Student: The surface this nanobody covers is mostly loops, with some strand and helix, on a sulfatase-modifying factor protein from Treponema.

The target sequence is: MTRQKLASSADVVSIGVDSKYKLVAIPGSKYRMGATQVTQHLYKKVMGENPSSFGWGITGNRPVENLSWFDAVYFCNKLSMIEGLTPAYSVDGKTAPAFWGYTPHHGEGIASCVECNFSANGYRLPTNDEWEEAADGGESYTYSGSDKLDEVGWYRDNSKNETHPVAQKKPNGYGLYDMSGNVWEWVWDTHPSDPALRFGRGGSYCYYDETCRVADRGISAASKQDKRYGFRLLRPF

The starting binder is: QLQLVESGGGLVQAGGSMRLSCAASRNIDYYYVGWHRQAPGKQRELVAKIFDDSTDYADSVKGRFTISRDNTKNTVYLQMNSLKVEDTAVYYCAAGTNEYYWSYWGQGTQVTVSS

Predicted starting complex, target first:
Amino acid sequence: MTRQKLASSADVVSIGVDSKYKLVAIPGSKYRMGATQVTQHLYKKVMGENPSSFGWGITGNRPVENLSWFDAVYFCNKLSMIEGLTPAYSVDGKTAPAFWGYTPHHGEGIASCVECNFSANGYRLPTNDEWEEAADGGESYTYSGSDKLDEVGWYRDNSKNETHPVAQKKPNGYGLYDMSGNVWEWVWDTHPSDPALRFGRGGSYCYYDETCRVADRGISAASKQDKRYGFRLLRPF
Amino acid sequence: QLQLVESGGGLVQAGGSMRLSCAASRNIDYYYVGWHRQAPGKQRELVAKIFDDSTDYADSVKGRFTISRDNTKNTVYLQMNSLKVEDTAVYYCAAGTNEYYWSYWGQGTQVTVSS
């Protein structure tokens, strides 16, 4: 093993609310990325409910889905507050999401802009660039961890049109799972033509392989709850 | 890779009808599919789109055009009635995973409406 073994045990940490959720330090960067998509178990533990269309299974280890971009940023701030970190997001200057005038999972958006403090140490969605850097895995394959999608991801041809438990396929070179397929992952960036639109990355269980390429970008309304969309966490150092 | 092939274009007199077909090479159950057109010297414009059972139309064609799909044949149709000379254009079928960005395009089929 050469420089690809930079992710030692010191570079992987658990989050406080769910010891099974791992964060991996990304070589050469100042952040950790979730090793998996946020699971139904983790999401329910933080938010008190599970919006997902696909079943819990044995341990709630399928990705959470059927949530909007606003639900994802709400989750991030709530988790940050539980863990005593400085929340990254604010709405009208308020970081406690209970004061945003927003009820998760009710199909509405937040009328005011969501602002991001990138200097905060709390959890947030990755940007497009951060997501691509992590998904590249230092390997530059077409899919995250391989040129063969069947090895690394759940997509139309192998998923039987449903999500699957996280981390059941091969990881990429940084030890990150499912960045190609399973669910699209909400990221921070708005579409330059319409601020109501956000990007999703990685493709999903119901689309063909070309949608799951690392370079491919999905687009959806920030307020849309969709069983094809979930997310993973980023935490800055 | 998903491929789309249009057919059914040609010459038709004003007031007439025509049906365009868009055959997909693979199942498109989870895709938005749209018919677009480009008249000479004009920008390409979306005229009709379908996702699941939901349809939407440009104002210029409402009440005259109907988009439909037959998932057993992986085919989307555009029924065009009460055709006008202004409907003369190359018609393109497109598909995408959302209603904002179209990732797959056919080569187009010419529709010419004569007066």

How do they meet?

Tutor: The structures are all modeled, so every effect on binding is a prediction, not a measurement. Numbering runs sequentially along each chain, with no antibody scheme. The binder's CDR1 loop lies against target R156, D157, N161 and C206 to Y208, while CDR3 reaches target W184, L197, E210 and I219. Each candidate is made from, and compared with, the best design so far, the template.

Student: Would D52Y/Y101E make it bind any differently?

Tutor: Yes, more strongly, by prediction, so this becomes the template. Binder Y101 in CDR3 only rests against target I219. Glutamate keeps that contact, adding a hydrogen bond to target H191 and a salt bridge to R217. Binder position 52 in CDR2 has no steady contact either way, so E101 looks the likelier contributor, though this pair cannot establish that.

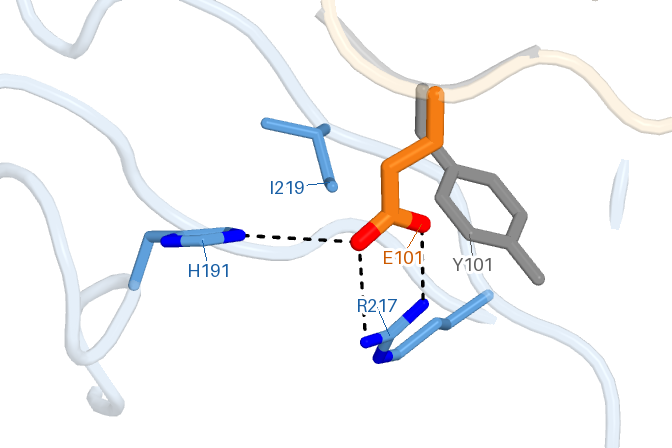
Y101E beside target H191, R217 and I219, with the old side chain gray, the new one orange and target residues blue. Each close-up shows one of several predicted models, with close polar atoms joined by dashes; the text follows the consensus of the predictions, so the two can differ.

Student: With N27F/E101W, does the binder become less sticky?

Tutor: Yes, it is predicted to be far less sticky. The mutations remove the CDR1 amide that hydrogen-bonds to target R156 and the carboxylate that pairs with target R217. The candidate cannot be placed reliably, so its new contacts are unknown.

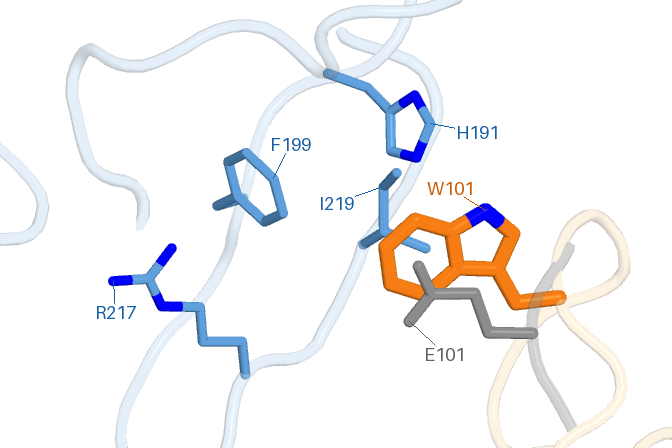
E101W with target H191, F199, R217 and I219.

Student: How would binding shift with Y30R?

Tutor: It would probably not shift, and the template stays. Like the CDR1 tyrosine, arginine touches target C206 and Y207 and keeps a backbone hydrogen bond to Y207. It gives up the ring's contacts with target R156 and N161, which suggests those are dispensable.

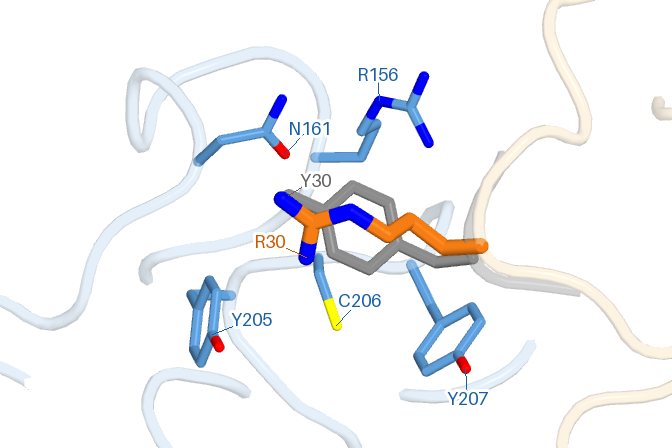
Y30R with target R156, N161, C206 and Y207.

Student: Does Y30F/T97V bind more tightly than the template?

Tutor: No; predicted binding is far weaker. Each mutation removes a hydroxyl. Binder F30 stops leaning on target Y207, while V97 in CDR3 loses threonine's contact with target W184 and its backbone hydrogen bond to R228. Binder E101 also lets go of target H191. Either mutation could be responsible.

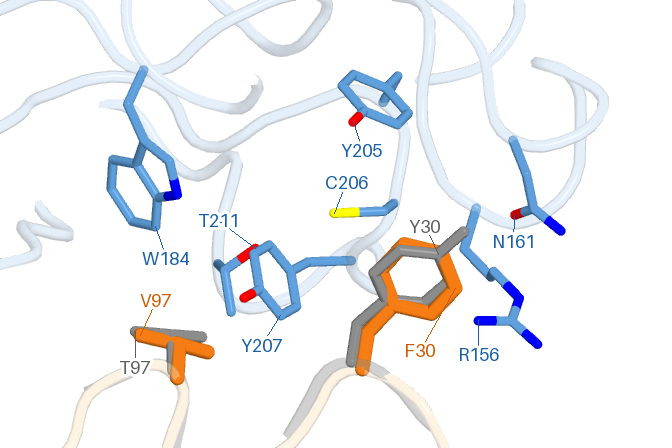
Y30F/T97V with target R156, N161, W184, C206 and Y207.

Student: Would D29E/Y30N tighten or loosen the grip?

Tutor: Tighten it, in the model, and both mutations enter the template. Binder D29 only grazes target R156, whereas the longer glutamate forms a salt bridge with it. Binder N30 trades much of the ring's packing for hydrogen bonds to target N161 and the C206 backbone. Together these gains seem to outweigh the hydrogen bond lost between binder N27 and target R156.

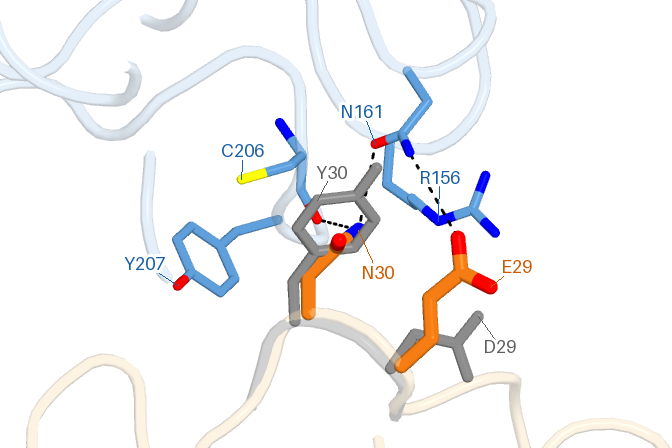
D29E/Y30N with target R156, N161, C206 and Y207.

Student: Would R26I/N30T leave it binding any differently?

Tutor: Yes, far more weakly, by prediction. Isoleucine cannot replace the salt bridge from binder R26 in CDR1 to target D157, and threonine may be too short for asparagine's hydrogen bonds. With no dependable bound arrangement, both explanations remain guesses.

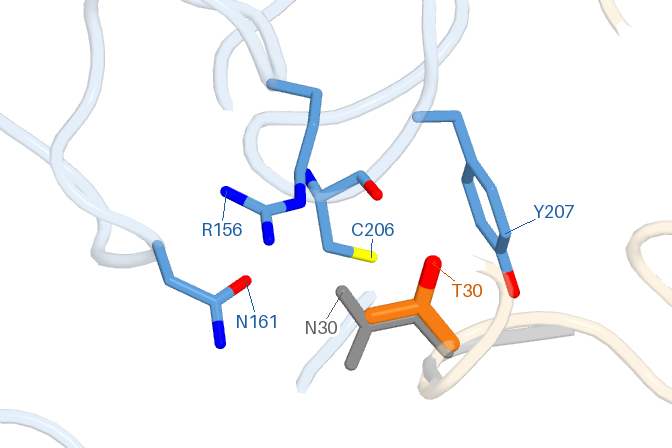
N30T laid onto the template's pose, with target R156, N161, C206 and Y207.

Student: Does T97P make the binder less sticky?

Tutor: Yes, much less sticky in the model. Yet proline still sits against target W184 and Y207, keeps the backbone hydrogen bond to R228 and adds one to Y207. Binder E101 loses its bond to target H191, but the contacts hardly explain so large a drop. Proline's rigid ring may strain CDR3.

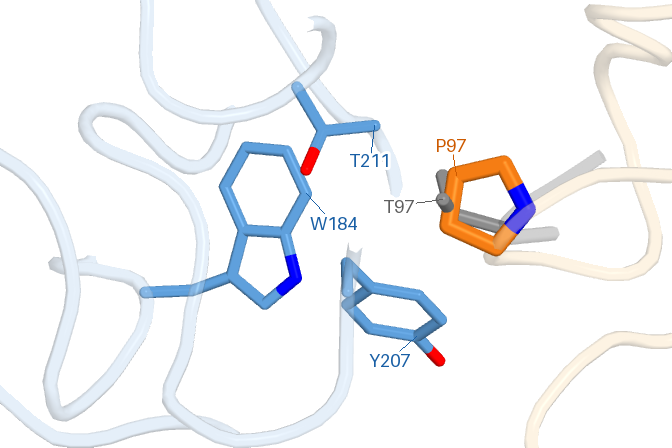
T97P with target W184, Y207 and T211.

Student: How would binding shift if the binder took on R26I/N98I?

Tutor: It would likely weaken greatly. The charge facing target D157 goes again, and binder N98, which lies against target I219, becomes branched and nonpolar. No trustworthy placement emerges. Both candidates carrying R26I fare badly, which casts suspicion on it without isolating it.

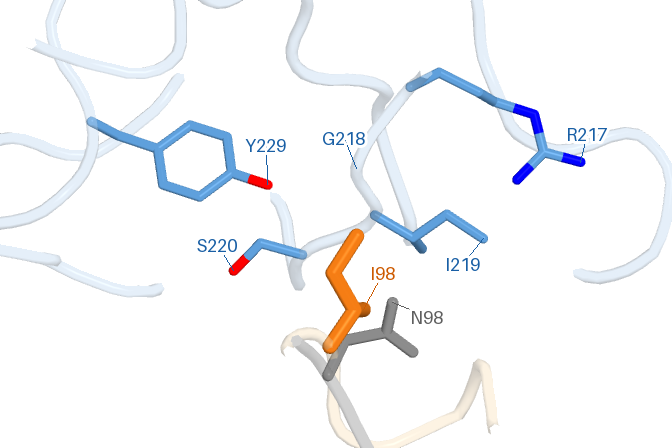
N98I laid onto the template's pose, with target R217, G218, I219, S220 and Y229.

Student: Does N30F/E101Y bind more tightly than the template?

Tutor: No; computed binding is much weaker. Binder F30 spreads over target R156, N161, C206 and Y207 but lacks the amide's hydrogen bonds. Binder Y101 still touches target I219, without the links to H191 and R217. Although binder N27 regains target R156, aromatic packing seems a poor exchange for those polar contacts.

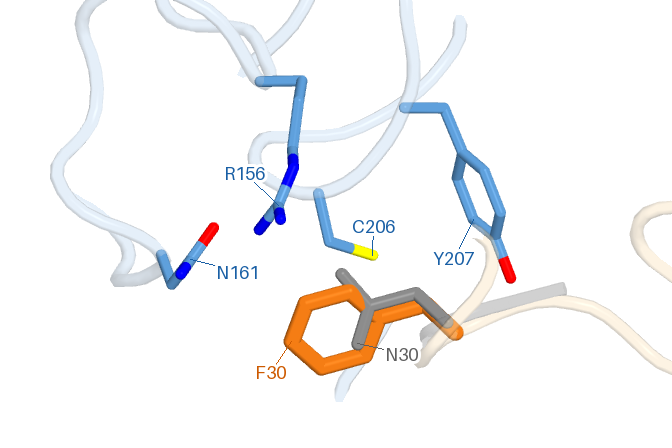
N30F with target R156, N161, C206 and Y207.

Student: Would N30G/Y100L tighten or loosen the grip?

Tutor: Loosen it greatly, the prediction says. With no side chain, binder G30 only brushes target C206 to Y208, and L100 in CDR3 meets target H191 and I219 instead of L197. The whole binder shifts, finding new hydrogen bonds through CDR1 but losing the salt bridge from its R26 to target D157.

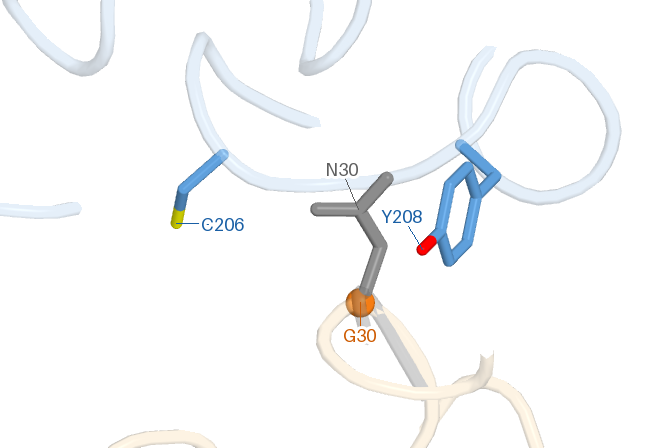
N30G with target C206 and Y208, the old binder laid onto the new pose.

Student: Would E101Q change how it binds?

Tutor: Yes, it is expected to bind more weakly. Glutamine is about glutamate's size and still touches target I219, but the R217 salt bridge and H191 hydrogen bond disappear. This single mutation suggests that the negative charge itself is useful.

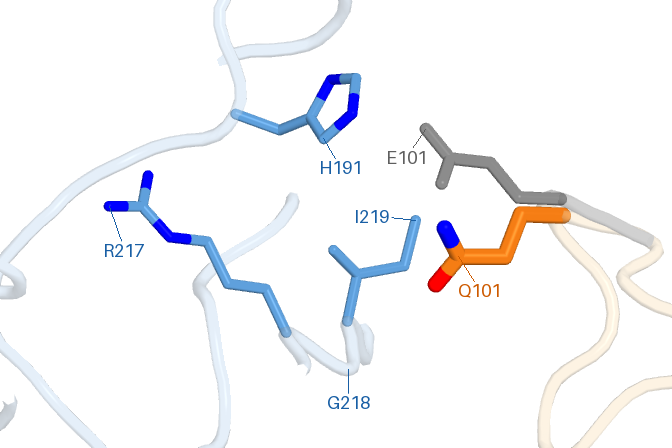
E101Q with target H191, R217, G218 and I219.

Student: With T97L, does the binder become less sticky?

Tutor: Yes, far less, by prediction, and where it would sit is uncertain. Leucine may be too bulky where threonine fits against target W184 and Y207. Size cannot readily explain the valine and proline candidates, though, so threonine's hydroxyl or its influence on the loop may also matter.

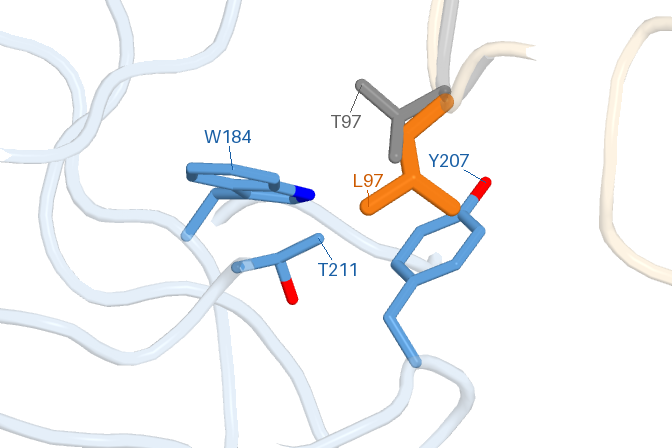
T97L laid onto the template's pose, with target W184, Y207 and T211.

Student: How would binding respond to Y31W/E101R?

Tutor: It would likely weaken sharply. Binder Y31 nestles against target Y207 and Y208 and hydrogen-bonds to the latter's backbone, a fit tryptophan may spoil. Binder R101 would bring positive charge near target R217, inviting repulsion. No reliable complex is available to support either inference.

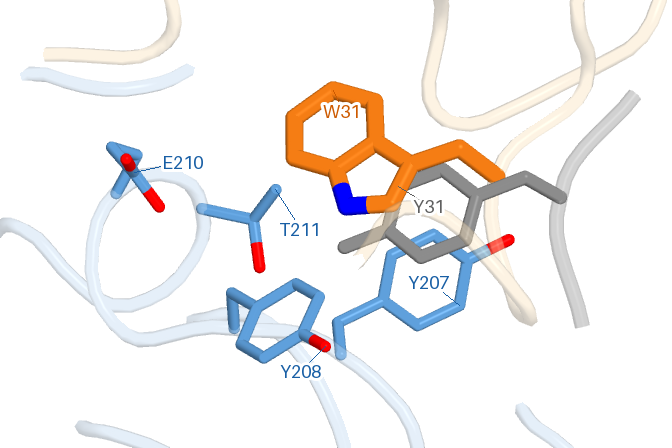
Y31W with target Y207, Y208, E210 and T211.

Student: Does Y100F bind more tightly than the template?

Tutor: No, predicted binding is essentially unchanged, so tyrosine stays. Phenylalanine keeps the contact with target L197 and adds S220, while binder Y31 loses its hydrogen bond to target Y208. The hydroxyl at binder position 100 appears unnecessary.

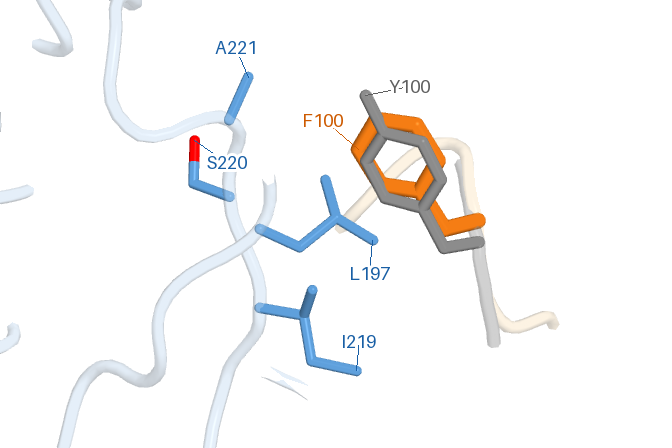
Y100F with target L197, I219, S220 and A221.

Student: Would F51D tighten or loosen the grip?

Tutor: Tighten it, according to the model, and it joins the template. Binder F51 in CDR2 scarcely reaches target R228, whereas aspartate forms salt bridges with target K224 and R228, so an acid seems to suit this basic patch. Binder Y52 now meets target K227, and binder N30 gains a backbone hydrogen bond to target R228.

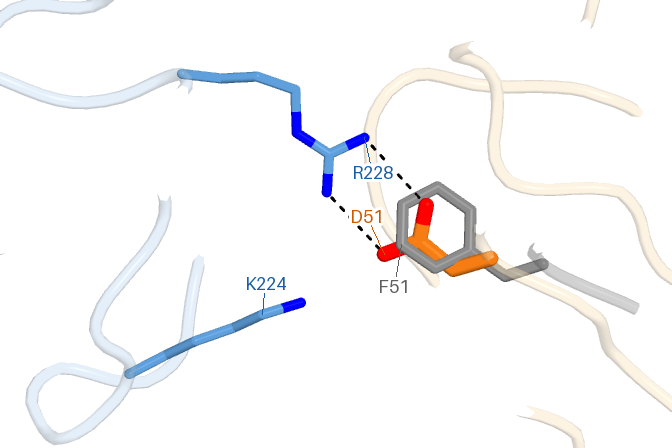
F51D with target K224 and R228.

Student: Which design comes out best overall?

Tutor: The one carrying D29E/Y30N/F51D/D52Y/Y101E. It is predicted to bind far better than the start, with a confidently modeled interface.

Its sequence is: QLQLVESGGGLVQAGGSMRLSCAASRNIENYYVGWHRQAPGKQRELVAKIDYDSTDYADSVKGRFTISRDNTKNTVYLQMNSLKVEDTAVYYCAAGTNEYEWSYWGQGTQVTVSS

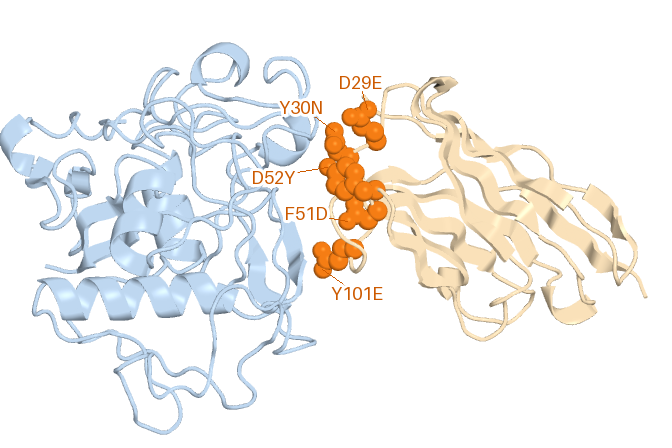
The whole final complex, with the target pale blue, the binder pale orange and side chains that differ from the start as orange spheres.

Student: So what does this target want from a binder?

Tutor: The predictions favor acids facing its basic residues: binder D51 by target K224 and R228, and binder E101 by target H191 and R217. They also favor binder E29 with N30, whose amide bonds to target N161 and C206. Individual salt bridges are less certain: in the final model, E29 bonds to target N161 instead of R156, and E101 keeps target H191 without the R217 bridge.

They support retaining binder R26 opposite target D157, Y31 against target Y207 and Y208, and the small, polar T97 against target W184, although only T97 is changed in isolation. At binder position 100, either tyrosine or phenylalanine serves against target L197. They discourage proline or leucine at binder position 97, removing the charge at 101, and trading the polar contacts at 30 and 101 for aromatic bulk.